# Antibody Fv design against a Haloarcula HTH domain-containing protein

The target is an HTH domain-containing protein from Haloarcula.

Target sequence: MTEDRDSEGGRPREYDENDVLMALRDLDDGSGVRTGEVAERVGCSTRTALRRLSSLEEDGEVESVKVTERMKLWSVIGE

Starting heavy (HC) and light (LC) chains, each numbered sequentially: VH: QVQLVQSGAEVKKPGSSVKVSCKASGGSYRYYLFSWVRQAPGQGLEWMGSISTVYGTANYAQKFQGRVTITADESTSTAYMELSSLRSEDTAVYYCARSRILMFRHWGQGTLVTVSS VL: DIQMTQSPSSVSASVGDRVTITCRASQGISLFLNWYQQKPGKAPKLLIYAAHNRHSGVPSRFSGSGSGTDFTLTISSLQPEDFATYYCQQVHSPHTFGQGTKVEIK

Co-folded model of the target and the binder:
């Protein structure tokens, strides 16, 4: 996992699960959202997005369907 | 449990329009696609169109473009399909279905629309 | 629209038989394919999603395979409750059903 640094020279930035969940909510229209799309919205690597989305899935906040070896579609769990 | 309840059967004359409703109960209205699929007697399933409940945008099968309008009302958790310029070959059972991540897991009971003179 | 062609249109089979139904897409659809079972007078029921994943509660005798343009639904040992019509559906762009395959008792 690659971490970004801001231009102010602060400590490495870590994207939390809430950032990823909010990005997914913004993108999700019910058809499913690719991991790369979430990563792009958040501004993090695809690997970071995948790790956070996987954790959210373990917590029951999101769900996924694997549609190729390298592609999952994600959606927020509706109530 | 999620349930989709459709409006009742209708008998229509050629040239008229029909509007079928599909009310969702149980579970969230957001984050779903609502689709309309019809089945003529003795025939297969035919997708007519879908609407995103988040954005309110609809996509239609090319065959029905210009004759079908699909809408949704979030306040009542109800999707609608209106088919105009009806012909006898539009006689069919009309299903609504709700999908999430490619899965049409929930289907309504179907609405028979009969077009006869 | 992407055309979906199923074969055969019908199968006459006995309990315990292995049944294979195929579905071909007019262009590549990756794994964006579902299979449904429909009995007379009832709405379709989801069996397989994303080409090979069994939906919750679907018996293991049902399996899906394939990718791209050629897909297969297999019933490894046909049971009395499996006599029905089966449909494939592409969900790649936007959605199209196959013509259906009726599985009948021999």
């Amino acid at each position: 996992m690659t971490e970004d640094r801001d231009s102010e020279g602060g400590r490495p930035r870590e994207y939390d699960e809430n950032d990823v969940l909010m990005a997914l909510r913004d993108l999700d229209d019910g058809s499913g959202v690719r991991t790369g799309e979430v990563a792009e919205r958040v501004g993090c690597s695809t690997r970071t997005a995948l790790r956070r989305l996987s954790s959210l899935e373990e917590d029951g906040e999101v769900e996924s369907v694997k549609v190729t070896e390298r592609m999952k579609l994600w959606s927020v769990i509706g109530e | 449990q999620v349930q989709l309840v459709q409006s009742g059967a209708e008998v229509k004359k050629p040239g008229s329009s029909v509007k079928v409703s599909c009310k969702a109960s149980g579970g969230s209205y957001r984050y779903y696609l609502f689709s309309w699929v019809r089945q003529a007697p003795g025939q297969g399933l035919e997708w007519m169109g879908s609407i995103s409940t988040v954005y309110g945008t609809a996509n239609y099968a090319q065959k029905f473009q210009g004759r079908v309008t699909i809408t949704a009302d979030e306040s009542t958790s109800t999707a609608y399909m209106e088919l105009s310029s009806l012909r006898s070959e539009d006689t069919a059972v009309y299903y609504c279905a709700r999908s999430r991540i490619l899965m049409f897991r929930h289907w309504g009971q179907g609405t028979l629309v009969t077009v006869s003179s | 629209d992407i055309q979906m062609t199923q074969s055969p249109s019908s199968v006459s089979a006995s309990v315990g038989d292995r049944v294979t139904i195929t579905c071909r897409a007019s262009q590549g659809i990756s794994l964006f394919l579902n299979w449904y079972q429909q009995k007379p007078g009832k709405a379709p029921k989801l069996l397989i999603y994303a080409a090979h994943n069994r939906h919750s509660g679907v018996p293991s005798r049902f399996s899906g395979s394939g990718s791209g343009t050629d897909f297969t639904l297999t019933i490894s040992s046909l049971q009395p409750e499996d006599f029905a019509t089966y449909y494939c559906q592409q969900v790649h762009s936007p959605h199209t059903f196959g013509q259906g395959t009726k599985v009948e008792i021999k």

Every structure and effect described here comes from prediction, not measurement.

Trial 1. LC tyrosine 49 changes to tryptophan and LC asparagine 53 to glutamate. Tyr49 rests against target Val65, while Asn53 has no stable contact. Predicted binding drops, and the starting design remains the parent sequence. The variant cannot be placed reliably on the target, so the cause is uncertain.

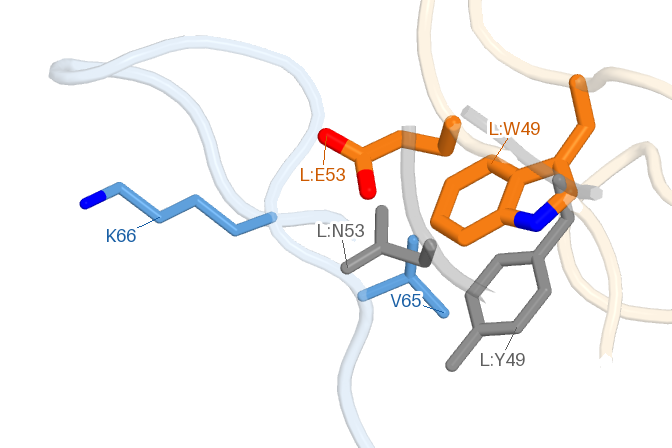
LC tyrosine 49 to tryptophan and asparagine 53 to glutamate near target Val65 and Lys66, with old side chains gray, new ones orange and target residues blue. Only one of the repeated predictions is pictured each time, with dashes for its possible hydrogen bonds; the description keeps to bonds found in a majority of the models.

Trial 2. HC arginine 100 changes to lysine. The arginine forms a salt bridge with target Glu63, hydrogen bonds to Ser75 and the Val76 backbone, and touches Ile77. The variant is a stronger predicted binder and becomes the parent sequence. Lysine keeps the hydrogen bonds and lies against Glu63 and Ser75 without the salt bridge. Its compact charged tip may fit better here.

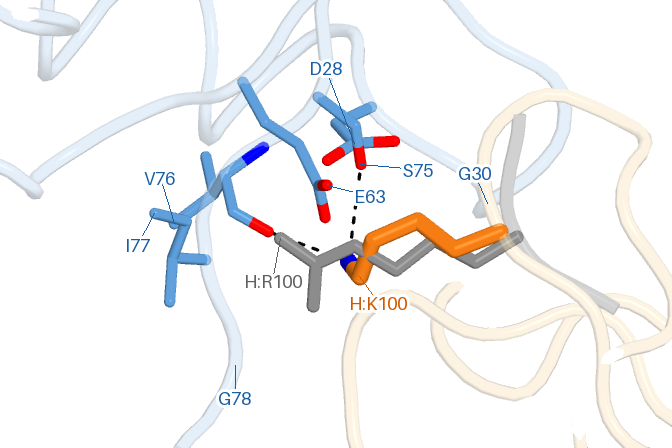
HC arginine 100 to lysine, with target Glu63, Ser75, Val76 and Ile77.

Trial 3. HC tyrosine 31 changes to asparagine and LC serine 30 to aspartate. The tyrosine lies against target Arg25, Asp28 and Val76, and the serine grazes Val67 and Thr68. The pair is a predicted improvement and is kept. Asn31 hydrogen bonds to the backbone of target Arg25 and Asp28, and its main chain to Gly30, while Asp30 meets Thr68. A small amide plausibly suits this exposed backbone, though either change could explain the gain.

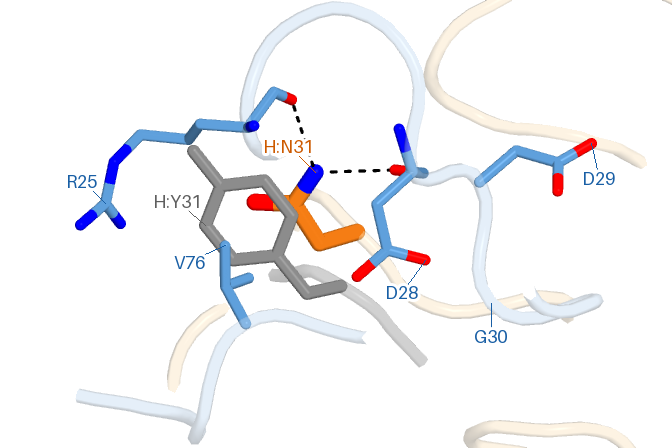
HC tyrosine 31 to asparagine, with target Arg25, Asp28, Gly30 and Val76.

Trial 4. HC isoleucine 101 changes to leucine, HC leucine 102 to histidine and LC histidine 92 to phenylalanine. Ile101 covers target Gly32, Glu63 to Val65, Leu73 and Ser75, and Leu102 touches Ser31. Both make main-chain hydrogen bonds to Gly30, whereas His92 has no lasting contact. Together the changes favor modelled binding and are carried forward. Leu101 keeps its Gly30 bond and reaches Trp74, His102 bonds to the Ser31 backbone, and Phe92 finds no steady partner. Either HC change may improve the fit, but neither is isolated.

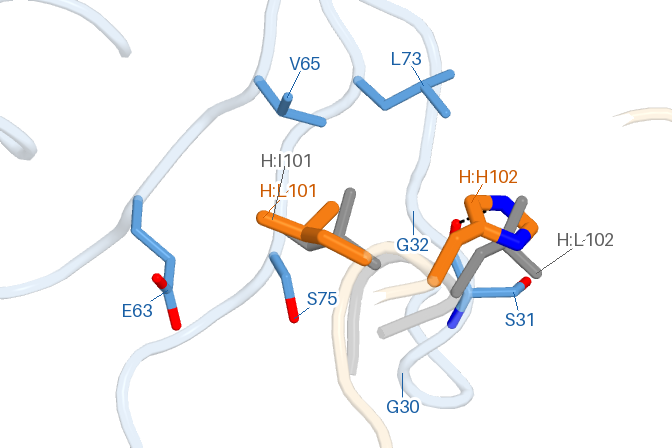
HC isoleucine 101 to leucine and leucine 102 to histidine, with target Gly30, Ser31, Val65 and Leu73.

Trial 5. HC arginine 105 changes to asparagine and LC leucine 31 to tyrosine. Arg105 forms a salt bridge with target Glu63, while Leu31 contacts Val67 and Thr68 and pairs with the Val67 backbone. The predicted result is a setback, and both changes are dropped. Tyr31 retains those contacts and adds a hydrogen bond to Glu69, but Asn105 loses touch with the target. The missing charge pair may outweigh the new bond.

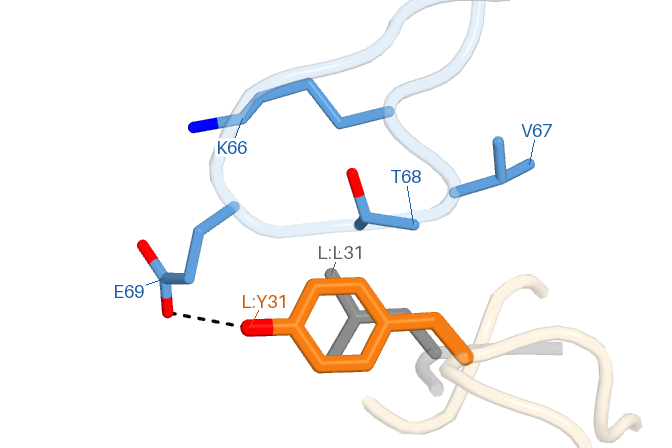
LC leucine 31 to tyrosine, with target Val67, Thr68 and Glu69.

Trial 6. HC leucine 33 changes to phenylalanine, HC valine 54 to threonine and LC leucine 31 to isoleucine. These residues touch target Gly30 and Ser31, Asp29, and Val67 and Thr68, respectively. Modelled binding falls sharply, so the parent sequence stands. Phe33 and Thr54 keep their partners, but Ile31 loses Thr68 and the backbone bond to Val67. Branching near the main chain may disturb that pairing, although the bulkier Phe33 could also contribute.

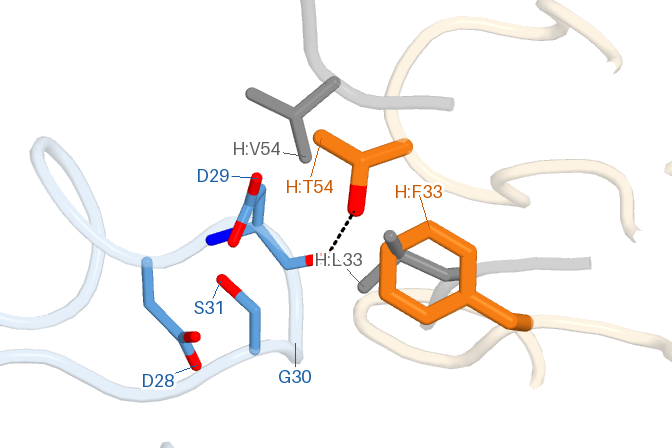
HC leucine 33 to phenylalanine and valine 54 to threonine, with target Asp29, Gly30 and Ser31.

Trial 7. HC serine 28, which only brushes target Glu79, changes to threonine. The variant is predicted to bind about as well as the parent sequence and is not kept. Thr28 hydrogen bonds to the Glu79 backbone, but a bond at the target's probably mobile terminus may be worth little.

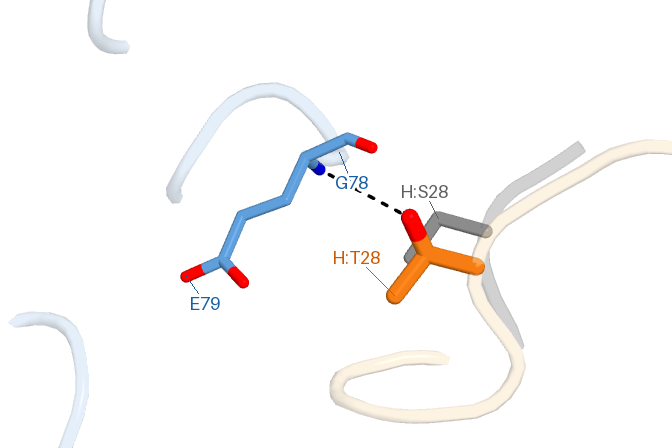
HC serine 28 to threonine, with target Gly78 and Glu79.

Trial 8. HC leucine 101 changes to asparagine and LC tyrosine 49 to phenylalanine. Leu101 spans target Glu63 to Val65 and Leu73 to Ser75, and Tyr49 touches Val65. The pair is a large predicted setback and is discarded. Phe49 still meets Val65. Asn101 hydrogen bonds to Ser75 and the Leu73 backbone but covers less of the strands, and HC Lys100 loses its Ser75 bond. Polar bonds probably substitute poorly for hydrophobic packing here, though the missing tyrosine hydroxyl may also matter.

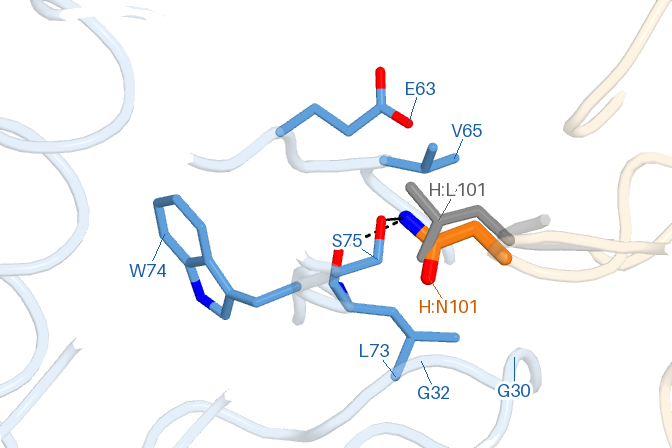
HC leucine 101 to asparagine, with target Val65, Leu73 and Ser75.

Trial 9. HC leucine 33 changes to isoleucine and HC tyrosine 55 to serine. Leu33 touches target Gly30 and Ser31, while Tyr55 rests on Asp29 and bonds to the Leu27 backbone. The changes have a neutral influence on predicted binding and are not retained. Ile33 holds only Ser31, and Ser55 has no steady contact, suggesting that the tyrosine's interactions are dispensable.

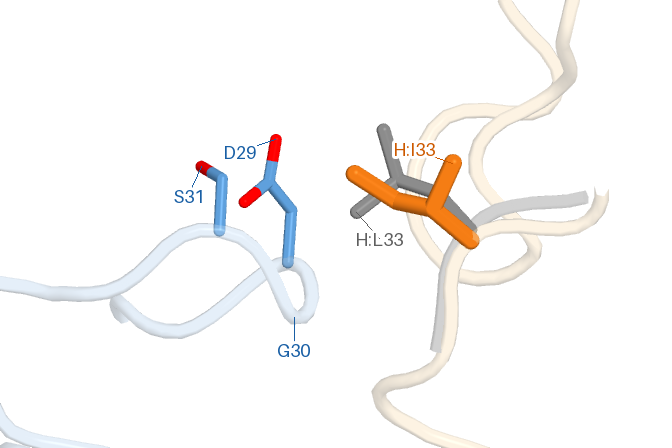
HC leucine 33 to isoleucine, with target Asp29, Gly30 and Ser31.

Trial 10. HC serine 28 changes to lysine, HC leucine 101 to isoleucine and HC histidine 102 to isoleucine. Ser28 skims target Glu79, Leu101 covers the strands, and His102 bonds to the Ser31 backbone. The modelled outcome is a setback, leaving the parent sequence in place. Lys28 stays marginal and Ile101 matches leucine's contacts, but Ile102 makes only glancing ones. Loss of the histidine's hydrogen bond is a plausible cause.

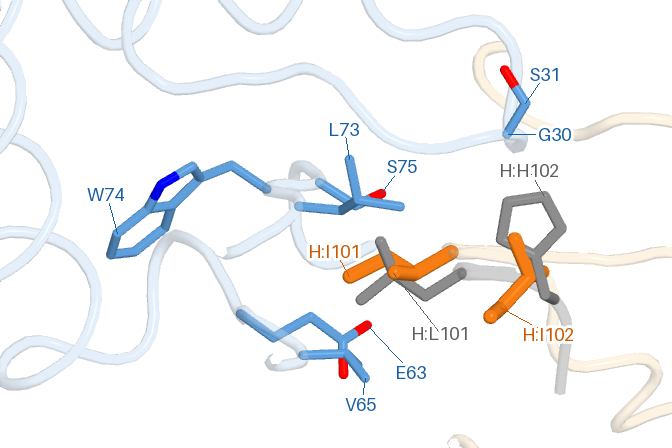
HC leucine 101 to isoleucine and histidine 102 to isoleucine, with target Gly30, Ser31, Val65 and Leu73.

Trial 11. HC leucine 101 changes to methionine, LC aspartate 30 to asparagine and LC alanine 50 to leucine. Leu101 lies across the strands, Asp30 meets target Thr68, and Ala50 is just within reach of Val65 and Lys66. Predicted binding drops, and none is kept. Met101 preserves leucine's contacts and Leu50 settles against Val65, but Asn30 loosens from Thr68 and HC Leu33 leaves Gly30 and Ser31. The added bulk may shift the antibody on the target.

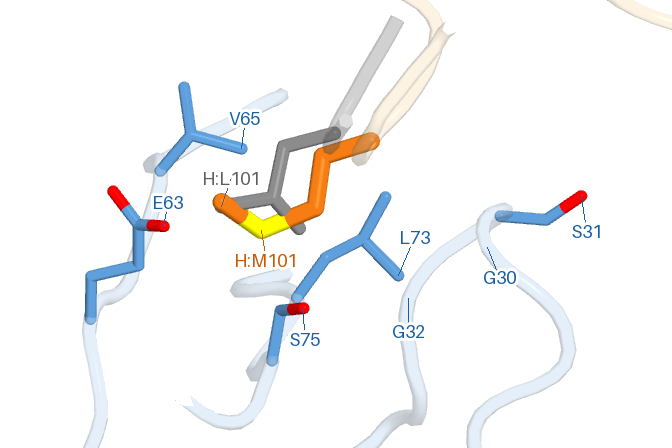
HC leucine 101 to methionine, with target Glu63, Val65, Leu73 and Ser75.

Trial 12. HC tyrosine 32, in faint contact with target Asp29 and Gly30, changes to leucine. The variant is a weaker predicted binder and is set aside. Leu32 grazes only Asp29, and HC Asn31 loses Val76. HC Lys100 gains a salt bridge with Glu63 but loses its Ser75 bond. The tyrosine may serve mainly to position its neighbors.

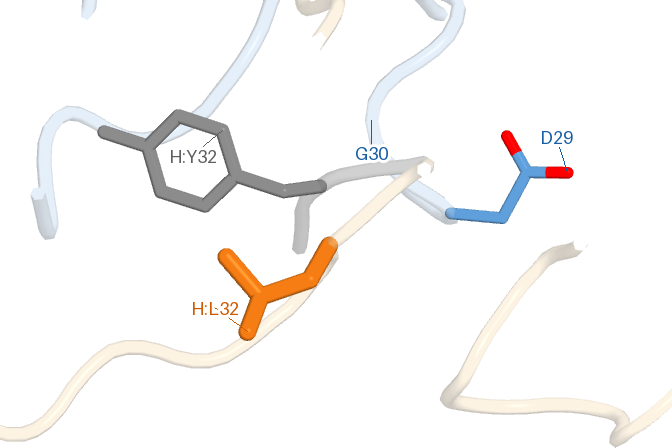
HC tyrosine 32 to leucine, with target Asp29 and Gly30.

Trial 13. HC leucine 101 changes to phenylalanine and LC tyrosine 49 to histidine. Both original residues touch target Val65, with Leu101 also covering the neighboring strand. The pair is a predicted setback and is not adopted. Phe101 adds contact with Gly32, but His49 nearly loses Val65, and HC His102 loses its Ser31 bond. Crowding by the phenylalanine or poorer cover of Val65 could be responsible.

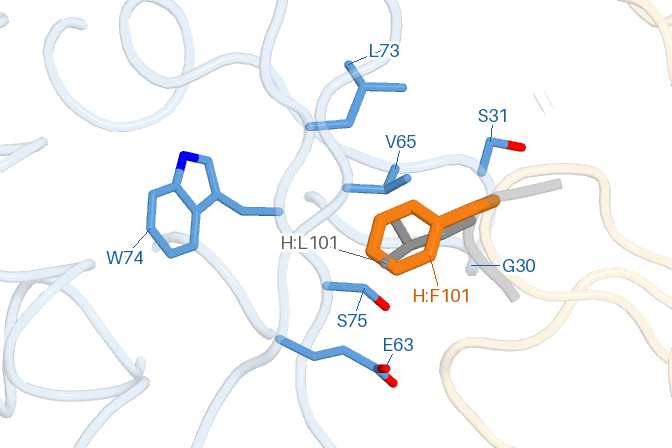
HC leucine 101 to phenylalanine, with target Gly30, Ser31, Val65 and Leu73.

Trial 14. HC valine 54 changes to lysine and HC methionine 103 to glutamine. Val54 touches target Asp29, and Met103 has no stable partner. The changes favor predicted binding and enter the parent sequence. Lys54 keeps the Asp29 contact and hydrogen bonds to the backbone of Arg25, Asp26 and Asp28, while Gln103 only brushes Val65. Lysine probably caps the carbonyls at this acidic helix end, though it is not tested alone.

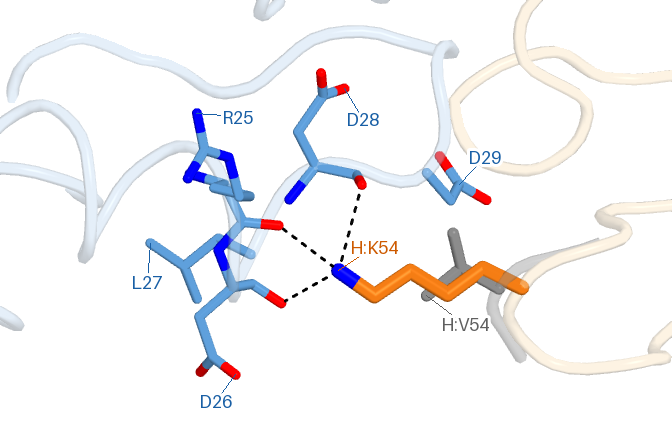
HC valine 54 to lysine, with target Arg25, Asp26, Asp28 and Asp29.

Trial 15. HC leucine 33, now against target Asp29, Gly30 and Ser31, changes to isoleucine. The predicted effect is neutral, and leucine stays. Ile33 retains only Asp29, so close coverage of this loop appears unnecessary here.

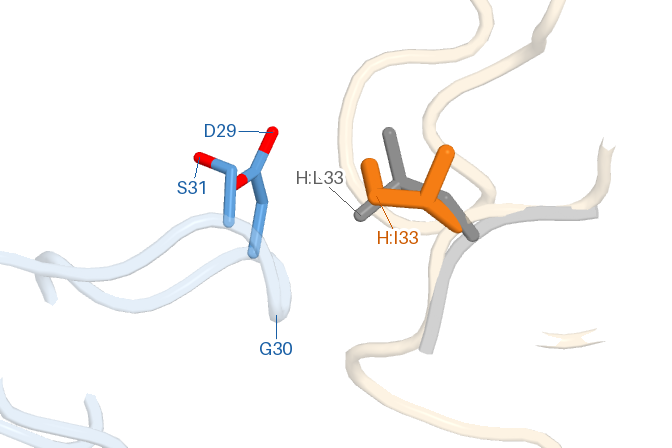
HC leucine 33 to isoleucine, with target Asp29, Gly30 and Ser31.

The best design is the trial 14 variant, with a confidently modelled interface and far better predicted binding than the start. It carries HC Asn31, Lys54, Lys100, Leu101, His102 and Gln103, and LC Asp30 and Phe92.

Final sequence: VH: QVQLVQSGAEVKKPGSSVKVSCKASGGSYRNYLFSWVRQAPGQGLEWMGSISTKYGTANYAQKFQGRVTITADESTSTAYMELSSLRSEDTAVYYCARSKLHQFRHWGQGTLVTVSS VL: DIQMTQSPSSVSASVGDRVTITCRASQGIDLFLNWYQQKPGKAPKLLIYAAHNRHSGVPSRFSGSGSGTDFTLTISSLQPEDFATYYCQQVFSPHTFGQGTKVEIK

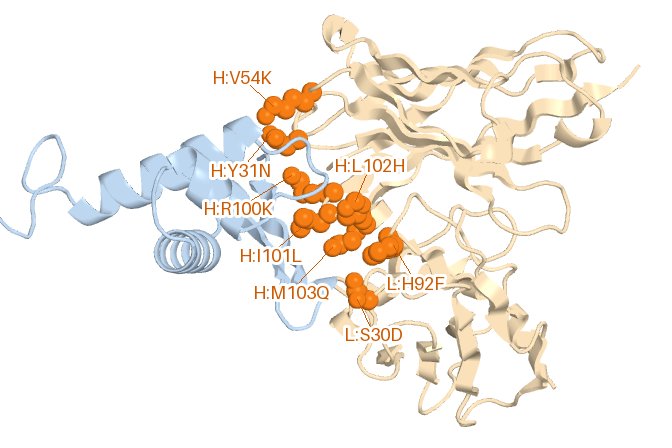
The final complex, with the target pale blue, the binder pale orange and side chains that differ from the start as orange spheres.

The predictions favor hydrogen bond donors facing the target backbone from Arg25 to Ser31, supplied by HC Asn31, Lys54 and His102. On the strands, they favor a medium-sized hydrophobic residue at HC 101 over target Val65 and Leu73, flanked by HC Lys100 at Ser75 and Val76 and HC Arg105 at Glu63. LC Tyr49 covers Val65, and LC Leu31 pairs with Val67. Only the preference for lysine at HC 100 is a gain shown by a single change.

The predictions disfavor replacing HC Tyr32 with leucine. With less certainty, since the changes come in groups, they disfavor a small polar or aromatic residue at HC 101, loss of the HC 105 charge, and replacement of LC Tyr49 or Leu31. The conservative changes at HC 28 and 33 make little predicted difference.